User: The target is subunit F of a bacterial V-type ATP synthase: MNQKAEVAAIGTDESILIFNAVGIRTFMTKSMTEADQIIFQLVNQKFKIIYVSEEIYSNIPETILKYQSQTFPVIIPIPTKEGSQNVGLKKIQENVEKAIGINIF

The starting nanobody is: EVQLVESGGGLVQAGGSLRLFCAASGFTFDNDYWAWLRQAPGKRREWVALITSSGRTFYAKSVKDRFTISRDNAKNTVSLQMNSLKPEDTAIYFCAKGILVGGQPRLSWGQGTQVTVSS

Co-folded model of the target and the binder:
């Protein structure tokens, strides 16, 4: 109840923990089947924004297509390797605030 | 429950150094991580550094090569060595500790310590 239920992040690498450190619900998995199941559960829980690592995004194209025409969820690929540090997080914060009209940090 | 207390903040001239410390009380889990965040006046809170249970470190681009995060598991502490400080580093610095249990992270963070860098 104290965390925002509208934004989540899913990654394959420990760098995804950066999202958790700023208060985003965070899941770590290397299984594309598990990632797809997590997305399904988050959609059922009415999550509006789901960040997924680039590796996951590229490997679940059917799931991406399924939600592509809907207003929610917005599934956003992120780089989770060495290049995803401060710049990516700041842009993610800005995009989330624009998409749902609130500050989640 | 984990409680976090930051220390080591203060006033320093540009080019100087400070070392921040954060101590956790309570139990520990495997697969925890520590992080430092900061918030400057009128700005959003931003991530600064993170260290995982395996010892991997990640840094925001703005502090890379100037800041070093370290953890001491025996003392249940994390530190942030801040070198070559700039006025832009002025902020309240918060430590955070996250514990991943069953895929759901548990996040605690402290009340913060002020760092002021004068030119």
């Amino acid at each position: 109840m104290n965390q925002k239920a509208e934004v989540a992040a899913i990654g394959t690498d420990e760098s995804i923990l950066i999202f958790n450190a700023v208060g985003i619900r965070t899941f770590m998995t290397k299984s594309m089947t598990e990632a797809d199941q997590i997305i399904f559960q988050l959609v059922n829980q009415k999550f509006k924004i789901i960040y997924v690592s680039e590796e996951i995004y590229s490997n679940i194209p059917e799931t991406i297509l399924k939600y592509q025409s809907q207003t929610f969820p917005v599934i956003i690929p992120i780089p989770t390797k060495e290049g995803s540090q401060n710049v990516g997080l700041k842009k993610i914060q800005e995009n989330v605030e624009k998409a749902i009209g609130i500050n989640i940090f | 429950e984990v409680q976090l207390v930051e220390s080591g903040g203060g006033l320093v001239q540009a080019g100087g150094s400070l070392r921040l410390f954060c101590a956790a009380s309570g139990f520990t889990f495997d697969n925890d991580y520590w992080a430092w965040l900061r918030q400057a006046p009128g700005k959003r809170r931003e991530w600064v550094a993170l260290i995982t249970s395996s010892g991997r470190t990640f840094y925001a681009k703005s502090v890379k090569d100037r800041f070093t995060i370290s953890r001491d598991n025996a003392k249940n502490t994390v530190s942030l060595q801040m070198n070559s400080l700039k006025p832009e580093d002025t902020a309240i610095y918060f430590c955070a500790k996250g514990i991943l249990v069953g895929g759901q992270p548990r996040l605690s963070w402290g009340q913060g310590t002020q760092v002021t860098v004068s030119s």

Where do they meet?

Advisor: Mainly on a helical stretch of the target, from Glu14 to Ala21. Binder Tyr33, Trp47 and Leu50 cover a hydrophobic patch formed by target Leu17, Ile18 and Ala21. In CDR2, Thr52 and Ser54 hydrogen-bond to target Glu14, while Arg56 forms salt bridges with target Asp13 and Glu14. Numbering is sequential along each chain, not by an antibody scheme. All structures and binding effects here are computed, not measured.

User: What does the first trial, Gly103Arg in CDR3, do?

Advisor: It gives a much poorer predicted binder. Glycine grazes target Thr26 and Phe27, whereas arginine finds no lasting partner. The nanobody shifts, and its Arg56 loses the salt bridge to target Glu14. The starting design remains the reference, the best so far, on which each trial builds.

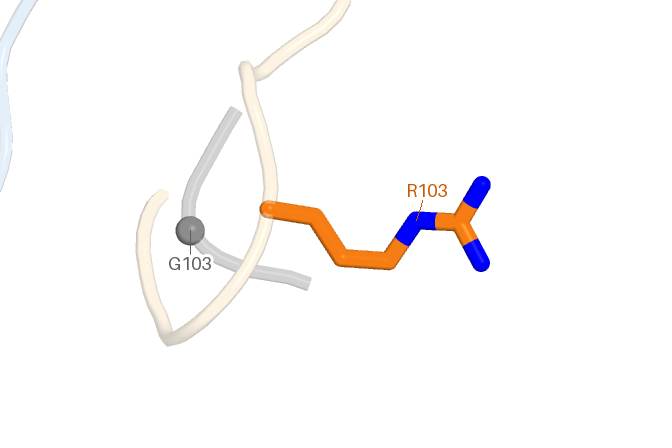
Gly103Arg, with the old side chain gray and the new one orange; target residues, blue in close-ups, are too distant to appear here. Dashes in these pictures mark polar contacts in a single prediction; a bond that most other predictions lack is treated as absent in the text.

User: And Gln104Glu, next door?

Advisor: This mutation is predicted to be beneficial and enters the reference. Glutamine only brushes target Arg25, but glutamate forms a salt bridge with it and rests against target Phe27. Binder Leu107 also gains contact with target Asn20. Since size hardly changes, the complementary charge is the likely cause.

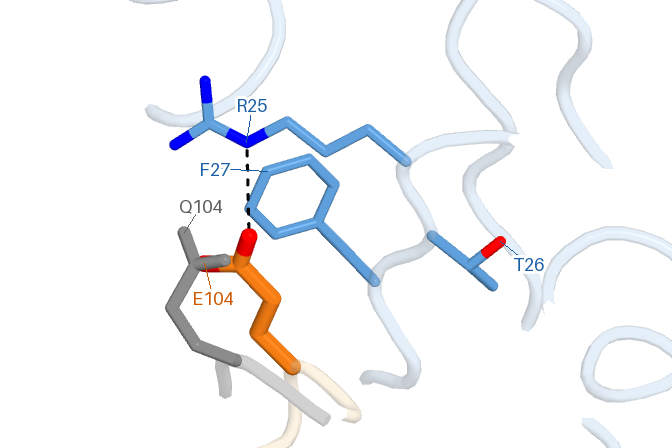
Gln104Glu with target Arg25, Thr26 and Phe27.

User: What if Gly103Arg is tried on this new reference?

Advisor: The variant is a poorer predicted binder and is dropped. Gly103 now makes a backbone hydrogen bond with target Met28. Arginine keeps it and adds a salt bridge to target Glu34, but binder Leu100 and Leu107 lose their respective contacts with target Leu17 and Asn20. Those losses may outweigh the new charge pair.

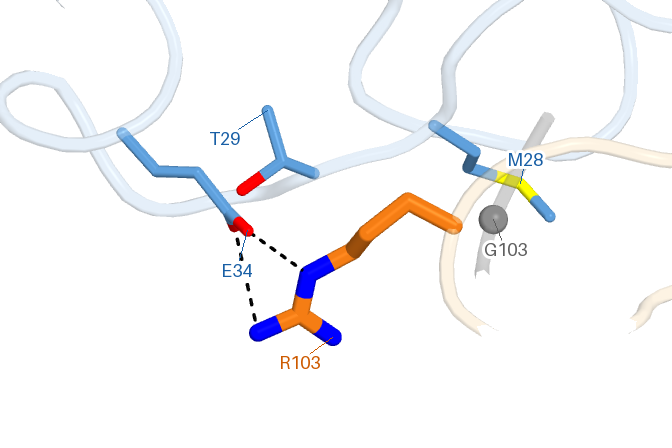
Gly103Arg with target Met28, Thr29 and Glu34.

User: How does Leu100Gln fare?

Advisor: It is predicted to be deleterious, so leucine stays. Both side chains lie against target Leu17, which probably suits a polar amide less well. Binder Leu37 gains contact with target Phe105, but binder Arg56 loses its bridge to target Glu14, and binder Leu107 leaves target Asn20.

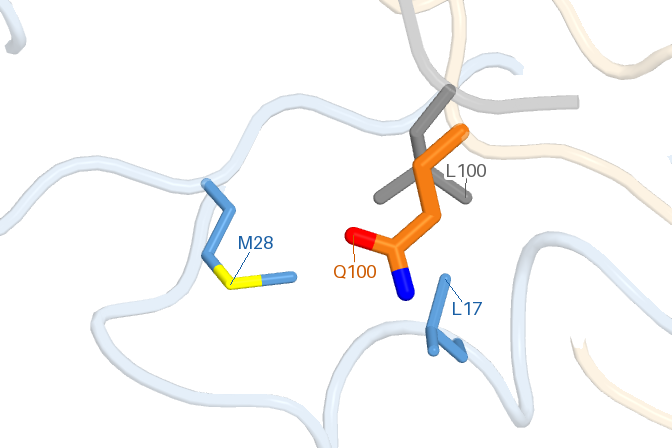
Leu100Gln with target Leu17 and Met28.

User: What about Leu50Tyr, Gly98Asp and Glu104Arg together?

Advisor: They make a much poorer predicted binder, with no reliable placement on the target. In the reference, Leu50 covers target Leu17 and Ile18, Gly98 has no steady contact, and Glu104 pairs with target Arg25. Arginine at 104 could repel that partner, and tyrosine could crowd the patch, but this trial cannot separate the effects.

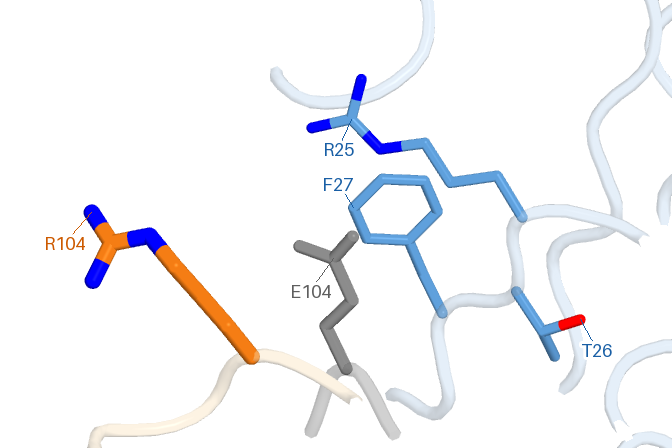
Glu104Arg, laid onto the reference pose, with target Arg25, Thr26 and Phe27.

User: What does Gly103Ile do?

Advisor: The prediction is deleterious, and the reference stands. Isoleucine retains the backbone bond to target Met28 and nestles among target Phe27, Met28, Glu34 and Ile38. Yet binder Leu100 and Leu107 lose the same contacts as with arginine, suggesting that bulk at 103 unsettles this version of the loop.

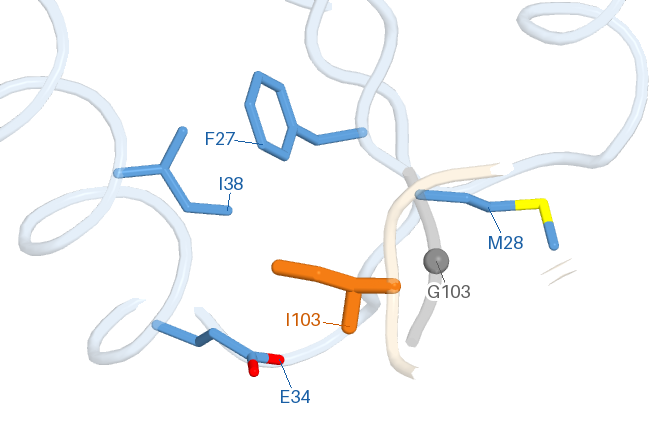
Gly103Ile with target Phe27, Met28, Glu34 and Ile38.

User: And Phe58His, in CDR2?

Advisor: That is a much poorer predicted binder. Phenylalanine lies across target Glu14, Ser15 and Ile18, while histidine contacts target Leu89 instead. Binder Ser54 loses its hydrogen bond to target Glu14, and binder Arg56 its bridge to target Asp13. The larger, nonpolar ring probably helps seat CDR2 against these acids.

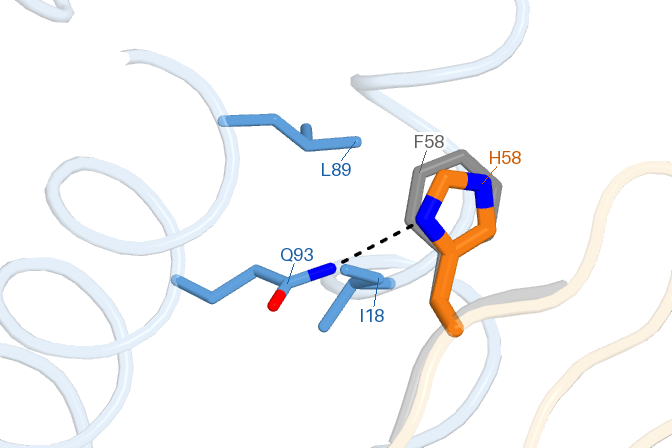
Phe58His, with the old binder laid onto the new pose, beside target Ile18, Leu89 and Gln93.

User: What happens with Glu104Phe?

Advisor: It is predicted to be strongly deleterious, and no dependable pose emerges. An aromatic ring might seem a match for target Phe27, but it cannot replace the salt bridge to target Arg25. This again suggests that the negative charge matters.

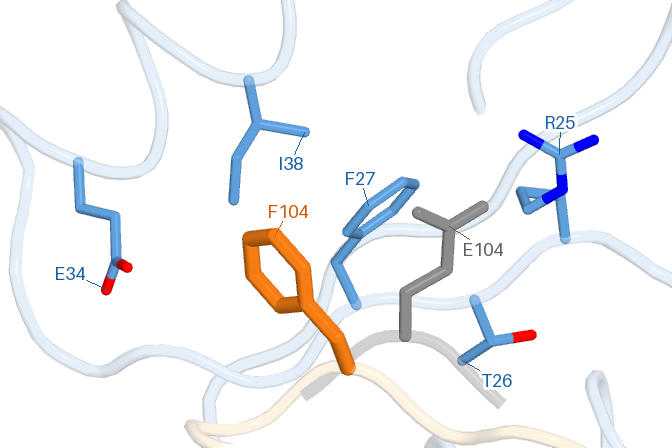
Glu104Phe with target Arg25, Thr26, Phe27, Glu34 and Ile38.

User: How about combining Tyr33Lys, Ser54Asn and Glu104Gln?

Advisor: The result is a far poorer predicted binder whose position is uncertain. The reference's Tyr33 covers target Leu17, Asn20 and Ala21, hydrogen-bonding to Asn20 and the Ala21 backbone. Its Ser54 bonds to target Glu14, and its Glu104 pairs with target Arg25. All are put at risk together, so no single mutation can be blamed.

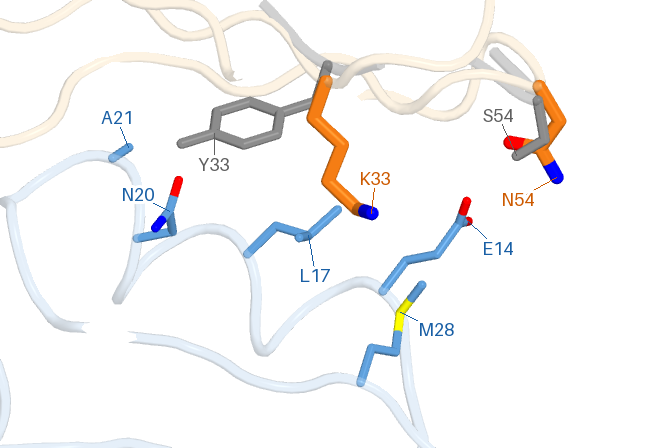
Tyr33Lys and Ser54Asn, laid onto the reference pose, with target Glu14, Leu17, Asn20, Ala21 and Met28.

User: And Tyr33Ile with Leu50Phe and Gly103Ser?

Advisor: This set is predicted to be strongly deleterious, leaving the new contacts unresolved. Isoleucine cannot make the tyrosine's side-chain hydrogen bonds, phenylalanine adds bulk over target Leu17 and Ile18, and serine may restrict the backbone that bonds to target Met28. Any of these could contribute.

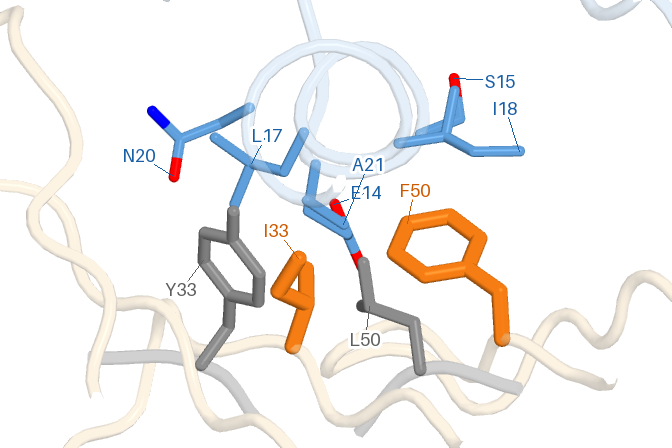
Tyr33Ile and Leu50Phe with target Glu14, Ser15, Leu17, Ile18, Asn20 and Ala21.

User: What comes of Arg56Ser, Gly98Ala and Pro105Asp?

Advisor: A much poorer predicted binder, without a trustworthy pose. Serine gives up the salt bridges to target Asp13 and Glu14. Aspartate puts a charge where proline meets target Leu17, Asn20 and Thr26, and alanine adds a methyl where glycine has no steady partner. Their separate effects are unknown, and the reference still carries only Gln104Glu.

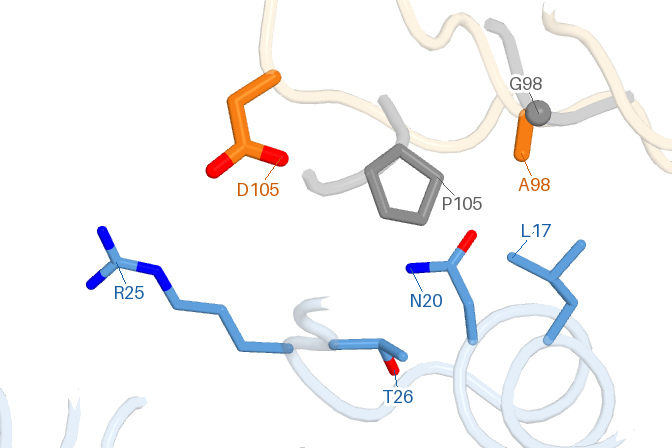
Pro105Asp and Gly98Ala, laid onto the reference pose, with target Leu17, Asn20, Arg25 and Thr26.

User: What about Gly103Arg, Pro105Phe and Leu107Pro?

Advisor: Together they give a better predicted binder, which becomes the reference. Arg103 keeps the backbone bond to target Met28 and bridges to target Glu34. Phe105 lies against target Leu17, Asn20 and Met28, and its backbone hydrogen-bonds to Asn20 and to the backbone of target Thr26. Pro107 touches target Gln3 and Asn20, where leucine touches Asn20 and Ala21. Binder Trp109 picks up target Ala21, while binder Leu100 leaves target Leu17.

Unlike proline, phenylalanine has a backbone NH, which may help the loop pair with the target's strand. Arg103 alone is deleterious in the predictions, so its new neighbours appear to matter, though neither is tried separately.

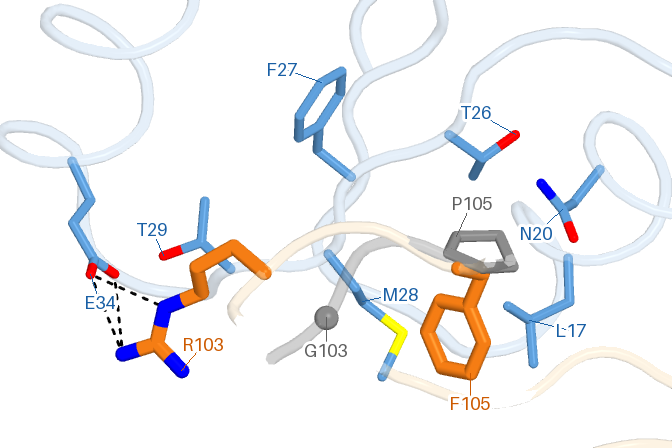
Pro105Phe and Gly103Arg with target Leu17, Asn20, Thr26, Phe27, Met28, Thr29 and Glu34.

User: How does Arg106Tyr fare?

Advisor: It is predicted to be beneficial and is carried forward. Arginine skims target Asn20, and tyrosine only skims target Gln3 and Asn20, so local contacts do not explain the gain. Elsewhere, binder Arg44 trades its salt bridge with target Glu97 for contact with target Ile100, and binder Trp47 reaches target Gln93.

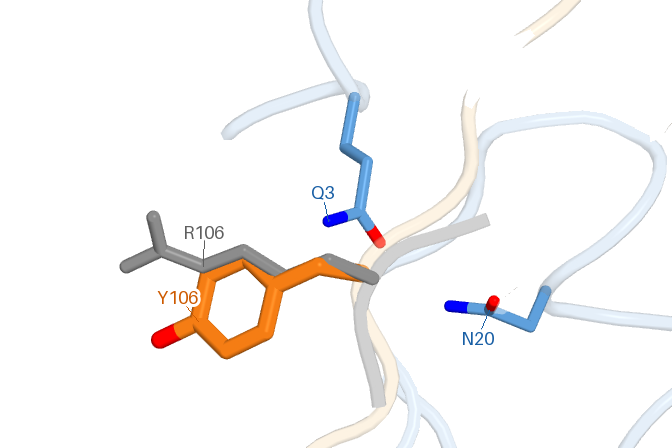
Arg106Tyr with target Gln3 and Asn20.

User: And Pro107Ala?

Advisor: Alanine yields a much poorer predicted binder that cannot be placed with confidence. Proline sits against target Gln3 and Asn20, and its ring may also hold this loop in a suitable shape. It stays.

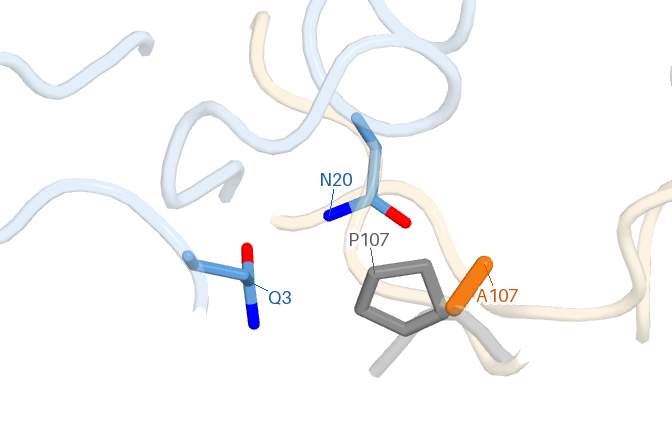
Pro107Ala, laid onto the reference pose, with target Gln3 and Asn20.

User: What does Tyr33Val do?

Advisor: Its predicted effect is strongly deleterious, with no convincing pose. Valine lacks both the ring that spans target Leu17, Asn20 and Ala21 and the hydroxyl for hydrogen bonding. Hydrophobicity alone seems insufficient here.

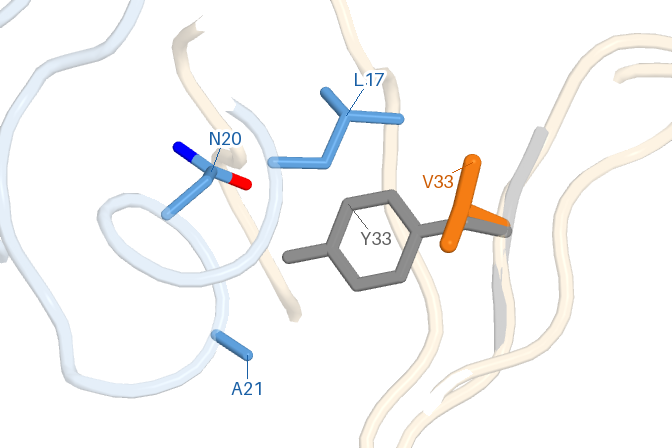
Tyr33Val, laid onto the reference pose, with target Leu17, Asn20 and Ala21.

User: And Ala35Met, also in CDR1?

Advisor: This variant is a far poorer predicted binder. Methionine presses against target Ala21, which alanine hardly reaches. However, binder Leu37, Arg44 and Trp47 lose contact with target Val22, Ile100 and Gln93 respectively, although Arg44 regains its bridge to target Glu97. The longer side chain may wedge the framework away.

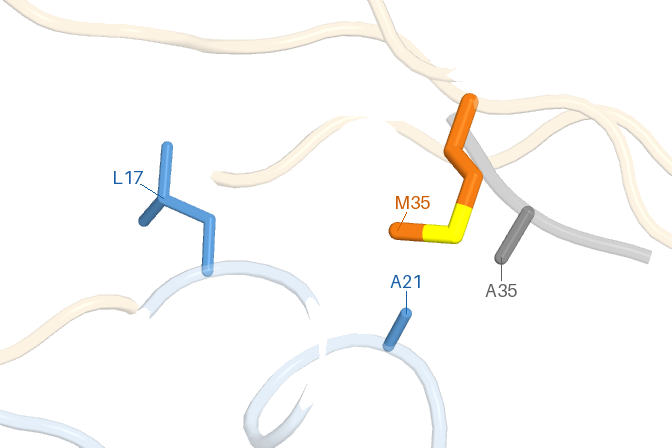
Ala35Met with target Leu17 and Ala21.

User: Which design is best overall?

Advisor: The one carrying Gly103Arg, Gln104Glu, Pro105Phe, Arg106Tyr and Leu107Pro. It is a much better predicted binder than the start, with a confidently modelled interface.

Its sequence is: EVQLVESGGGLVQAGGSLRLFCAASGFTFDNDYWAWLRQAPGKRREWVALITSSGRTFYAKSVKDRFTISRDNAKNTVSLQMNSLKPEDTAIYFCAKGILVGREFYPSWGQGTQVTVSS

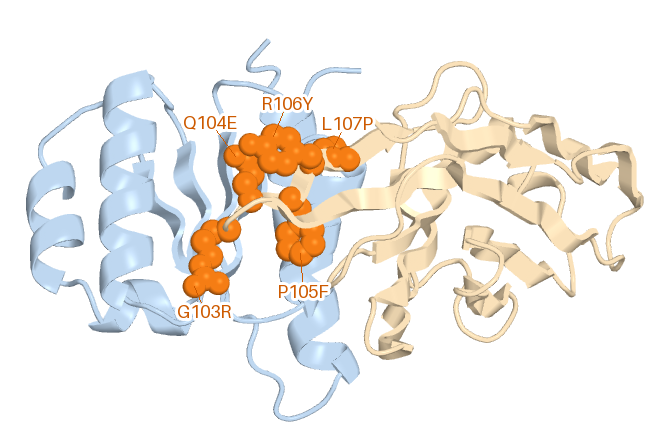
The final complex, with the target pale blue, the binder pale orange and side chains that differ from the start as orange spheres.

User: So what does this target want from a binder?

Advisor: On the target helix, the predictions favor a hydrogen-bonding aromatic, tyrosine, at binder position 33, and a nonpolar ring, phenylalanine, at 58. Binder Trp47 and Leu50 cover the hydrophobic patch, and binder Thr52, Ser54 and Arg56 offer hydroxyls and positive charge to the acidic pair, target Asp13 and Glu14, though none of these five is mutated alone.

Along the target strand, they favor CDR3 backbone bonds to target Thr26 and Met28, with an acid at binder 104 facing target Arg25. Binder Arg103, Phe105 and Pro107 are favored as a set, with tyrosine at 106.

They disfavor removing the negative charge at binder 104, enlarging 103 on its own, swapping Pro107 for alanine, making 58 or 100 more polar, and adding bulk at 35. A new local contact can come with poorer predicted binding when others are lost elsewhere.